# Side-chain choices in a minibinder against SigI

A surface that mixes hydrocarbon with amides and charged groups poses a chemical problem: covering nonpolar atoms is favorable, but stripping water from polar ones has a cost that new interactions must repay. Our site, on the bacterial RNA polymerase sigma factor SigI, is such a surface. We compare variants of a 64-residue helical minibinder against it. All structures and binding changes here are computational predictions, not observations.

Target sequence: MFSRQKRDDTTLEQQVLQVQAGDEQLRQRLIEDYQPFIATSVSKVCKRYINQEQDDEFSIGLIAFNEAIDSFHEGKGSSFFTFARLVISRKVIDYIRQQKHHRRTVPLEYSDDSNETYTDEKSVSELSKSQFIENEHAWNRQIEIEEYNAQLQKYNLSFAELVKFSPKHQDAKRQAQKIAKIIYEQPEIRQYVMEKKRLPIKKILPLVDVSKKTIERNRKYILAVFILLNEDFIYLKEYVKEV

Starting binder: SFLDTVSDSEFMNLLNHIAASKLNPEEIEAGFKLFFAFLFGGEDGITEDDRALLRATFRRLARQ

Backbone model:
């Protein structure tokens, strides 16, 4: 099999699966072809966190894109494009957080004069750019909702249970969120919850100002909030910061 | 409040369609706002346009 000309009819997802099966020339082609996508994805993150001249974050984006190729599993309902954007965002944010303690330098090895790819971006109207950005945000949120659902299932929880058992009153929600934050901030208790998939009520009770019955009544909701705090969700975490 | 007007079945149907990639980007954005408002409370991010879109989406999904 010499030609990969099936690429005209082959979806991006099928090409990713072919790379996973050992087609390393296709891997390099995907990386080269998608550098503008990688650069756009990195630039969005950097605008919010770094006002710097360096392309170190682009190199991190390339590594993340490569990891996304290896990690992608078809059948989750998500496109590779959306999955890769999420992986890039997570890795770049983590890199930026670590670099707050250290200076860094970045060789500019991904900037090249194939500006014809940039020409396509430059020719996009302001309305088309706005719609593209909104579409990217929507797809990323979809991926995180699916990942959150998968994490809930590990704790023997579901969206149906979450809808049914979530507290109705804002005061009760805030109290349960406070308990989840205390659990997340206590390393021994955090580790117990990750391993046992349940709340160690005896260890939690001295740290909170609520009854044992209150913790038991809200245990599923407390676990659901803990999962949000404990996992590296990018877009869901923006809403949790206010908690 | 708007959250009180959304039935459990409407909310579950929305979440299932987000997971199945059967919503357009505007519906996904509005659905994400509803999901987050449900989990953490507060409807400040849900605009009147979002509410109208969600109502139309719920009606469309109910016919399927």
């Amino acid at each position: 099999m010499f030609s990969r000309q099936k690429r005209d009819d082959t979806t991006l997802e099928q090409q990713v699966l072919q790379v996973q099966a050992g087609d390393e020339q296709l891997r390099q082609r995907l990386i080269e072809d998608y550098q503008p996508f990688i650069a756009t994805s990195v630039s969005k993150v950097c605008k919010r966190y770094i006002n710097q001249e360096q392309d170190d974050e682009f190199s991190i984006g390339l590594i993340a894109f490569n990891e996304a190729i290896d990690s992608f599993h078809e059948g989750k309902g998500s496109s590779f494009f959306t999955f890769a954007r999420l992986v890039i965002s997570r890795k770049v944010i983590d890199y930026i957080r670590q670099q707050k303690h250290h200076r860094r330098t970045v060789p500019l090895e991904y900037s090249d004069d194939s500006n014809e790819t940039y020409t396509d971006e430059k020719s996009v109207s302001e309305l088309s750019k706005s719609q593209f950005i909104e579409n990217e945000h929507a797809w990323n949120r979809q991926i995180e909702i699916e990942e959150y659902n998968a994490q809930l299932q590990k704790y023997n929880l579901s969206f149906a249970e979450l809808v049914k058992f979530s507290p109705k009153h804002q005061d009760a929600k805030r109290q349960a969120q406070k308990i989840a934050k205390i659990i997340y901030e206590q390393p021994e208790i955090r580790q117990y919850v990750m391993e046992k998939k349940r709340l160690p009520i005896k260890k939690i009770l001295p740290l909170v100002d609520v009854s044992k019955k209150t913790i038991e009544r809200n245990r599923k909701y407390i676990l659901a909030v803990f999962i949000l705090l404990n996992e590296d969700f990018i877009y869901l975490k923006e809403y949790v910061k206010e908690v | 409040s708007f959250l009180d007007t959304v039935s459990d079945s409407e909310f579950m149907n929305l979440l299932n369609h987000i997971a199945a990639s059967k919503l357009n980007p505007e519906e996904i954005e509005a659905g994400f706002k509803l999901f987050f408002a449900f989990l953490f409370g507060g409807e400040d991010g849900i605009t009147e346009d979002d509410r109208a879109l969600l109502r139309a989406t719920f009606r469309r999904l109910a016919r399927q």

Each step is judged against the parent sequence, meaning the best design so far. Substitutions are always in the binder, and residues numbered above 64 belong to the target.

## Step 1: Glu29Asn

Glu29, in the binder's second helix, forms a salt bridge with target Arg141 and both touches Ala138 and hydrogen-bonds to its backbone. Scoring Glu29Asn suggests better binding to the target. Asparagine keeps the Ala138 contact and hydrogen-bonds to Arg141. A neutral side chain may cost less to bury than a carboxylate. This variant becomes the parent sequence.

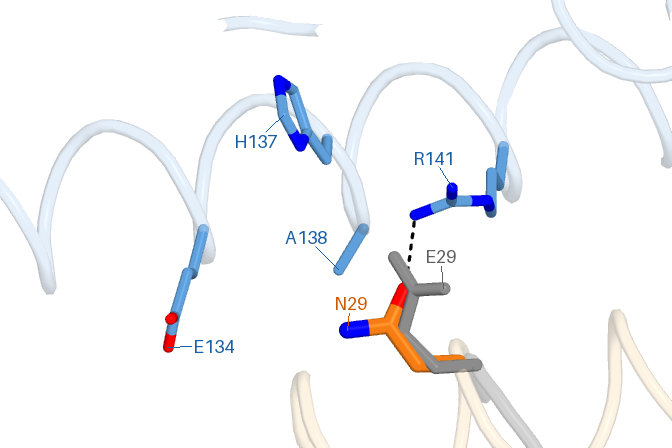
Glu29Asn, with the old side chain gray, the new one orange, and target Glu134, His137, Ala138 and Arg141 blue. Each close-up shows one of several predicted models, with close polar atoms joined by dashes; a bond that most other predictions lack is treated as absent in the text.

## Step 2: Gly41Glu

Gly41 sits in a binder loop, just grazing target Gln170 and Lys173. Binding-wise, the Gly41Glu variant is predicted to be essentially unchanged. Glutamate gains a salt bridge with Arg174, while binder Leu39 loses its backbone hydrogen bond to Lys173. The two effects may cancel, and Gly41 stays.

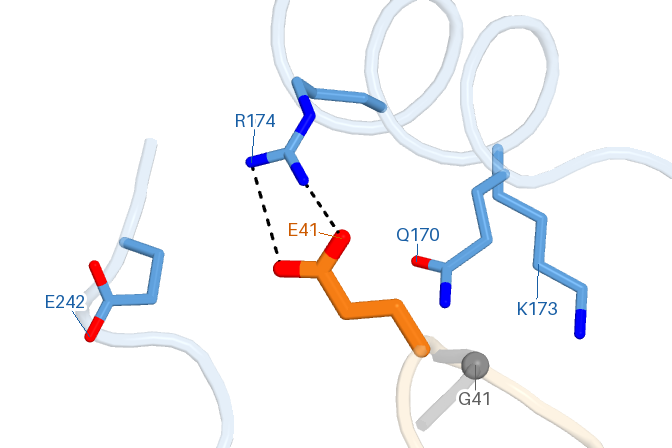
Gly41Glu with target Gln170, Lys173 and Arg174.

## Step 3: Ser21Met and Phe36Tyr

Loop residue Ser21 hydrogen-bonds to target Gln142 and touches target Arg4, while Phe36, in the second helix, rests against Tyr239. With Ser21Met and Phe36Tyr applied, binding is expected to be roughly maintained. Methionine touches Gln142 without the hydrogen bond, and tyrosine adds a Val240 contact and a bond to the Tyr239 backbone. Gains may offset losses; neither substitution is kept.

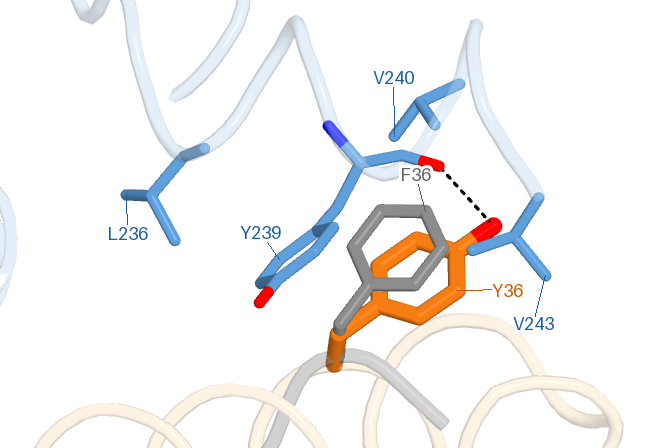
Phe36Tyr with target Leu236, Tyr239 and Val240.

## Step 4: Phe32Arg

Phe32, in the second helix, lies among target Arg141, Ile145, Tyr235 and Leu236. Modelling Phe32Arg suggests far poorer binding. No reliable bound arrangement emerges, so new contacts cannot be described. A positive charge probably fits badly among nonpolar groups and beside Arg141. Phe32 is retained.

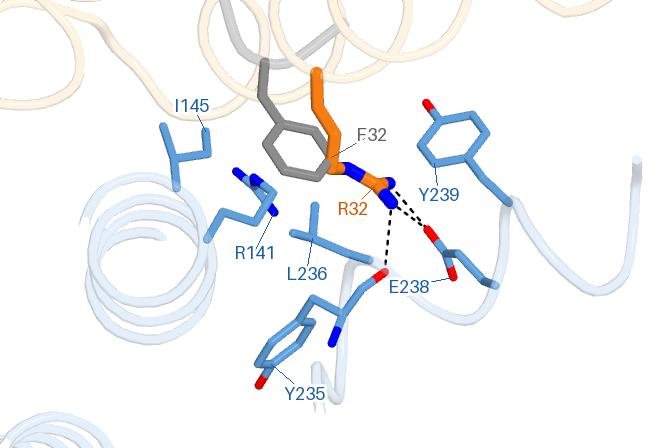
Phe32Arg with target Arg141, Ile145, Tyr235 and Leu236.

## Step 5: Phe35Ser

One helical turn along, Phe35 meets target Tyr148 and Leu236. In predicted binding, the Phe35Ser variant is severely impaired. The binder shifts: Ser35 touches Phe159, and first-helix residues Asp8, Met12 and Ile18 each lose a contact. Serine is probably too small and polar to fill the ring's place, and it is not kept.

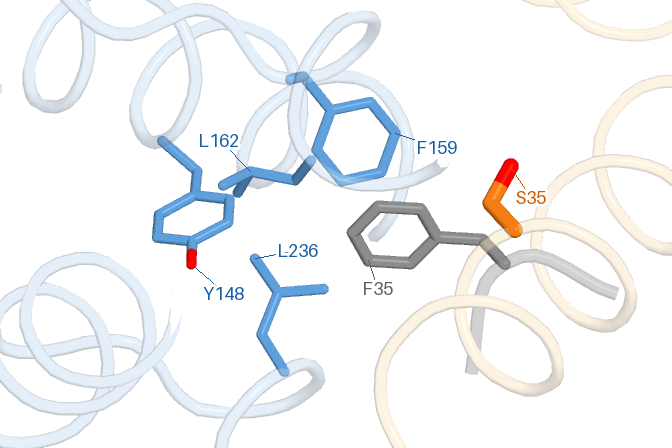
Phe35Ser with target Tyr148, Phe159, Leu162 and Leu236.

## Step 6: Phe32Tyr

Phe32Tyr adds a hydroxyl to the ring that contacts target Arg141, Ile145, Tyr235 and Leu236. With it applied, computed binding is reduced. Tyrosine keeps those neighbors, reaches Tyr239 and hydrogen-bonds to the backbones of Tyr235 and Leu236. However, binder Asn29 loses Ala138 and Phe35 loses Leu236. Accommodating a polar group here apparently costs more than the bonds return, so Phe32 stays.

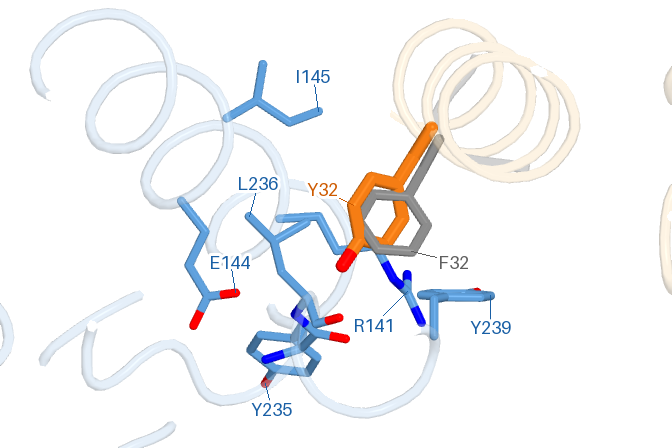
Phe32Tyr with target Arg141, Ile145, Tyr235, Leu236 and Tyr239.

## Step 7: Met12Thr

Met12, in the first helix, lies against target Phe159 and Ala160. Scoring Met12Thr predicts much better binding. Threonine touches only Ala160, but binder Ala19 gains an Asn149 contact and a backbone hydrogen bond to Gln142, while Ser21 and Leu39 each lose a hydrogen bond. The shorter side chain may let the helix settle better, though the contacts do not explain so large a gain. Thr12 joins the parent sequence.

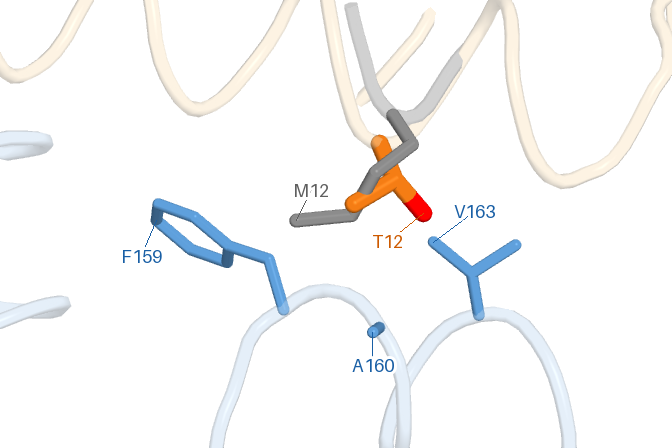
Met12Thr with target Phe159, Ala160 and Val163.

## Step 8: Phe35Gln

Phe35 now contacts target Ile145, Tyr148, Leu162 and Leu236. Binding-wise, the Phe35Gln variant is modelled as greatly impaired. The binder sits differently, with Gln35 against Phe159. Glutamine is longer than serine, but its polar amide seems no substitute for a broad nonpolar ring. The parent sequence stands.

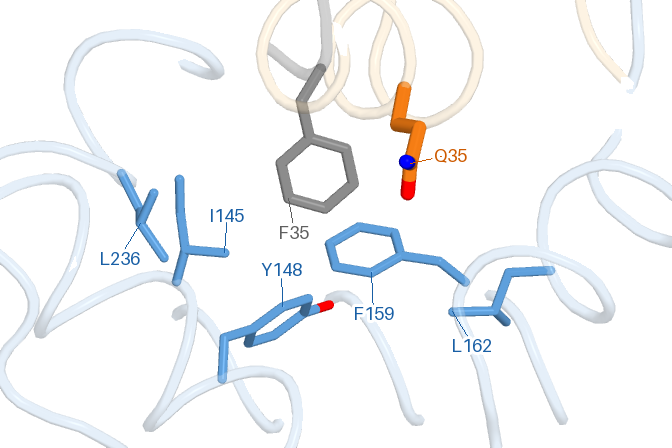
Phe35Gln with target Ile145, Tyr148, Phe159, Leu162 and Leu236.

## Step 9: Ala19Gln

Ala19, in the first helix, touches target Ile145 and Asn149, and its backbone bonds to Gln142. With Ala19Gln applied, binding is expected to fall sharply. Glutamine touches Asn149 and Phe159, giving up Ile145 and the backbone bond. The added bulk likely prevents a close approach of the helix. Alanine stays.

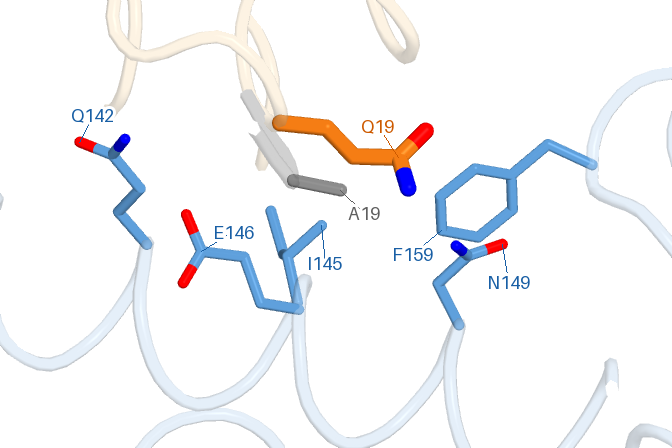
Ala19Gln with target Gln142, Ile145, Asn149 and Phe159.

## Step 10: Ile28Lys

Ile28, in the second helix, sits against target Ala138 and Gln142. Modelling Ile28Lys suggests much weaker binding. Lysine retains only Gln142, and the binder moves, costing Ile18, Ala19 and Ser21 interactions with that same residue. A long, charged side chain probably disrupts this closely fitted cluster, and Ile28 is kept.

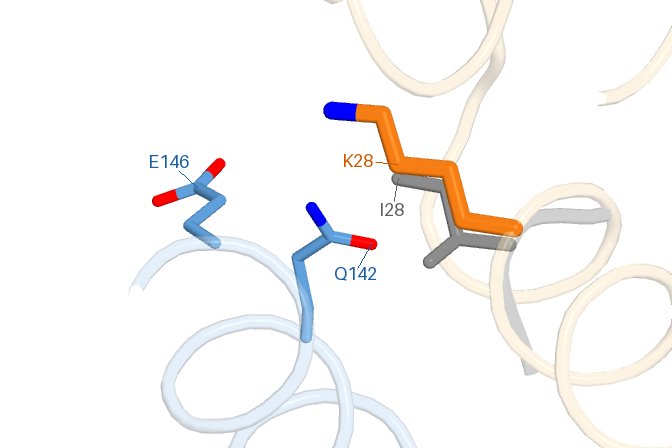
Ile28Lys, with the old binder overlaid on the new pose, beside target Gln142 and Glu146.

## Step 11: Phe35Leu

Phe35Leu places an aliphatic side chain where the ring meets target Ile145, Tyr148, Leu162 and Leu236. The variant's predicted binding is impaired. Leucine reaches only Ile145. The penalty is milder than with serine or glutamine, suggesting that nonpolar character helps but the ring's size and shape also matter. Phe35 remains.

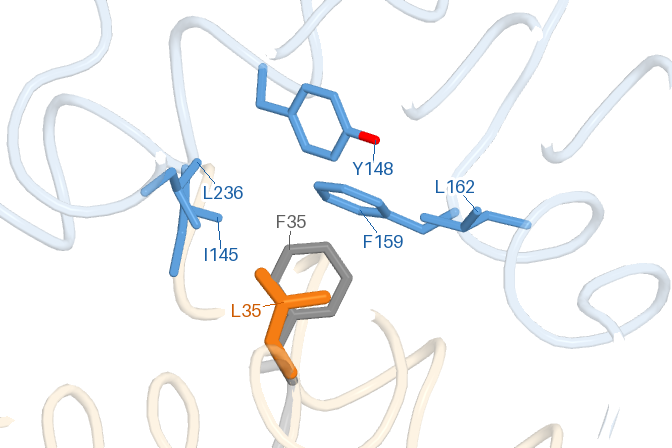
Phe35Leu with target Ile145, Tyr148, Leu162 and Leu236.

## Step 12: Ser21Gly and Phe36Glu

Ser21 now rests against target Gln142, and Phe36 against Leu236 and Tyr239. With Ser21Gly and Phe36Glu applied, computed binding is enhanced. Glycine only brushes Gln142, glutamate keeps Tyr239, and binder Phe40 exchanges Gln177 for Tyr239. Glycine may relax the loop, or glutamate may suit a partly exposed position, but their effects cannot be separated. Both enter the parent sequence.

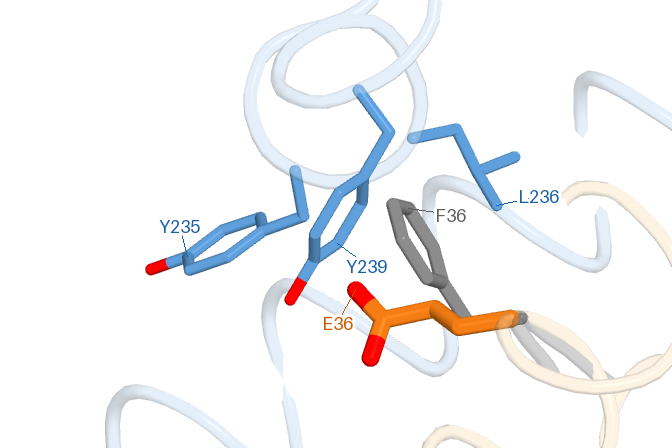
Phe36Glu with target Tyr235, Leu236 and Tyr239.

## Step 13: Asn29Met

Asn29 now hydrogen-bonds to target Glu134 and Arg141 and touches Ala138. Scoring Asn29Met predicts about the same binding. Methionine lies along His137, Ala138 and Arg141, perhaps replacing hydrogen bonds with packing of similar value. This fits the idea that the position suits neutral side chains. Asn29 stays.

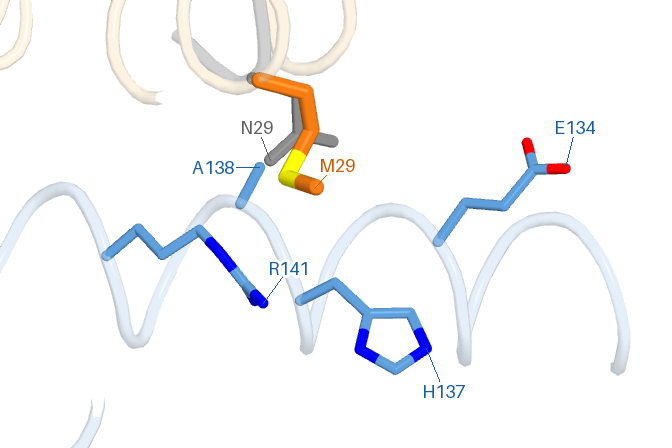
Asn29Met with target Glu134, His137, Ala138 and Arg141.

## Step 14: Leu15Ile and Pro25Ile

Leu15, in the first helix, contacts target Phe159; Pro25, early in the second, contacts Asn135 and Trp139. Binding-wise, the variant with isoleucine at both is predicted to be strongly impaired. Ile15 keeps Phe159, while Ile25 trades Trp139 for Ala138. The binder shifts, and its Ala19, Asn29 and Phe35 each lose an interaction. Either branching near the backbone at 15 or losing proline's rigidity could be responsible. Neither change is kept.

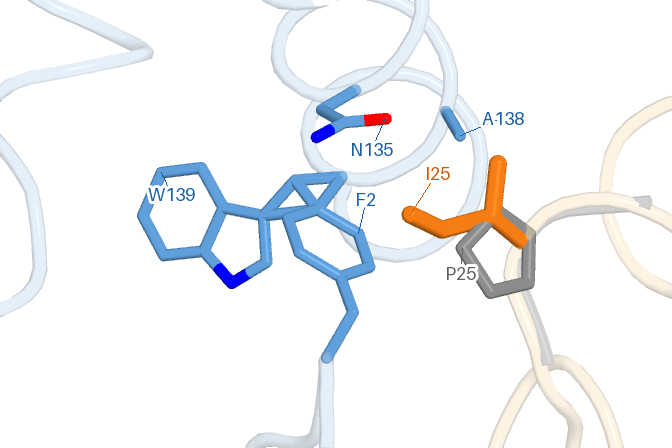
Pro25Ile with target Asn135, Ala138 and Trp139.

## Step 15: Leu15Asn

Leu15Asn replaces the leucine beside target Phe159 with an amide of similar size. With it applied, binding is expected to be reduced. Asparagine still touches Phe159, so the likely cause is the quality of the contact: a polar group covers an aromatic ring less favorably. Leu15 is retained.

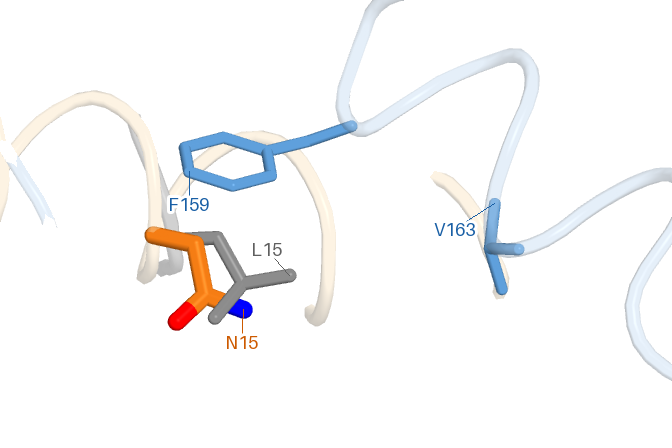
Leu15Asn with target Phe159 and Val163.

## Step 16: Glu26Asp

Glu26, in the second helix, scarcely reaches target Gln131. Modelling Glu26Asp suggests essentially unchanged binding. Aspartate is equally peripheral and carries the same charge, which probably explains the indifference. The parent sequence keeps Glu26.

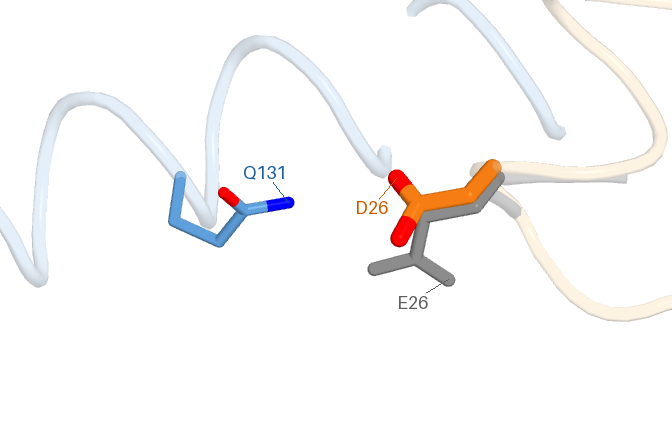
Glu26Asp with target Gln131.

## Step 17: Leu39Pro

Late in the second helix, the Leu39 backbone hydrogen-bonds to target Gln177 and Tyr221. In computed binding, the Leu39Pro variant is impaired. Proline keeps the Tyr221 bond and touches Leu162. Despite some gains elsewhere, binder Phe35 loses Ile145 and Leu162, and Phe38 also loses Leu162. Lacking a backbone NH, proline may distort the helix that presents these rings. Leu39 stays.

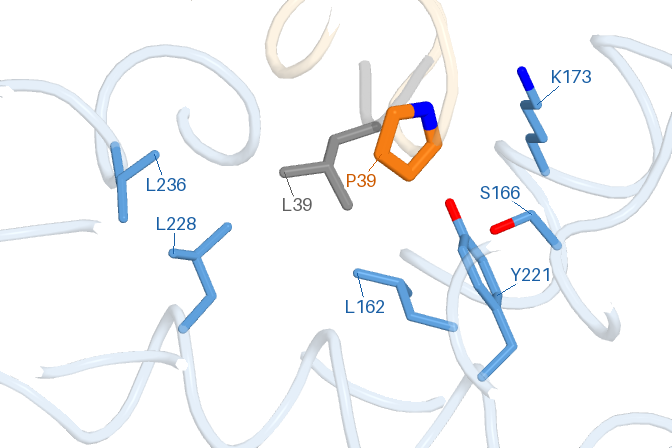
Leu39Pro with target Leu162, Lys173 and Tyr221.

## The resulting design

The best design carries Met12Thr, Ser21Gly, Glu29Asn and Phe36Glu. It is predicted to bind far better than the start, and its interface is modelled with confidence.

Final binder: SFLDTVSDSEFTNLLNHIAAGKLNPEEINAGFKLFEAFLFGGEDGITEDDRALLRATFRRLARQ

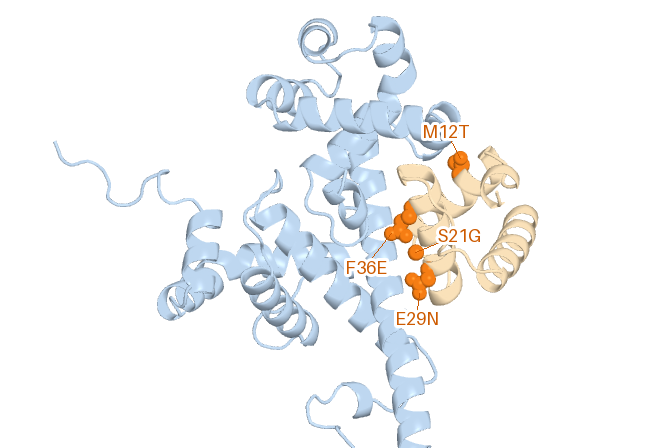
The final complex, with the target pale blue, the binder pale orange, and side chains that differ from the start as orange spheres.

## What SigI wants from a binder

The predictions favor a nonpolar core on the binder's second helix. Phe32 and Phe35 share target Ile145 and Leu236, and phenylalanine outranks every alternative tried at either position. Ile28 covers Ala138, Trp139 and Gln142. Phe38 and Phe40 extend the packing, though neither is varied, and the backbone of residues 38 to 40 bonds to polar target side chains.

On the first helix, the predictions favor nonpolar leucine at 15 against target Phe159, and compact residues on either side: threonine at 12 and alanine at 19. Position 29 accepts neutral asparagine or methionine. Gly21 and Glu36 are supported only as a pair, while peripheral positions 26 and 41 tolerate the changes tried.

The models argue against polar or charged groups at 15, 28, 32 and 35, a smaller side chain at 35, extra bulk at 19, proline at 39, and paired isoleucines at 15 and 25. They favor preserving the fit of the core over adding hydrogen bonds that disturb it.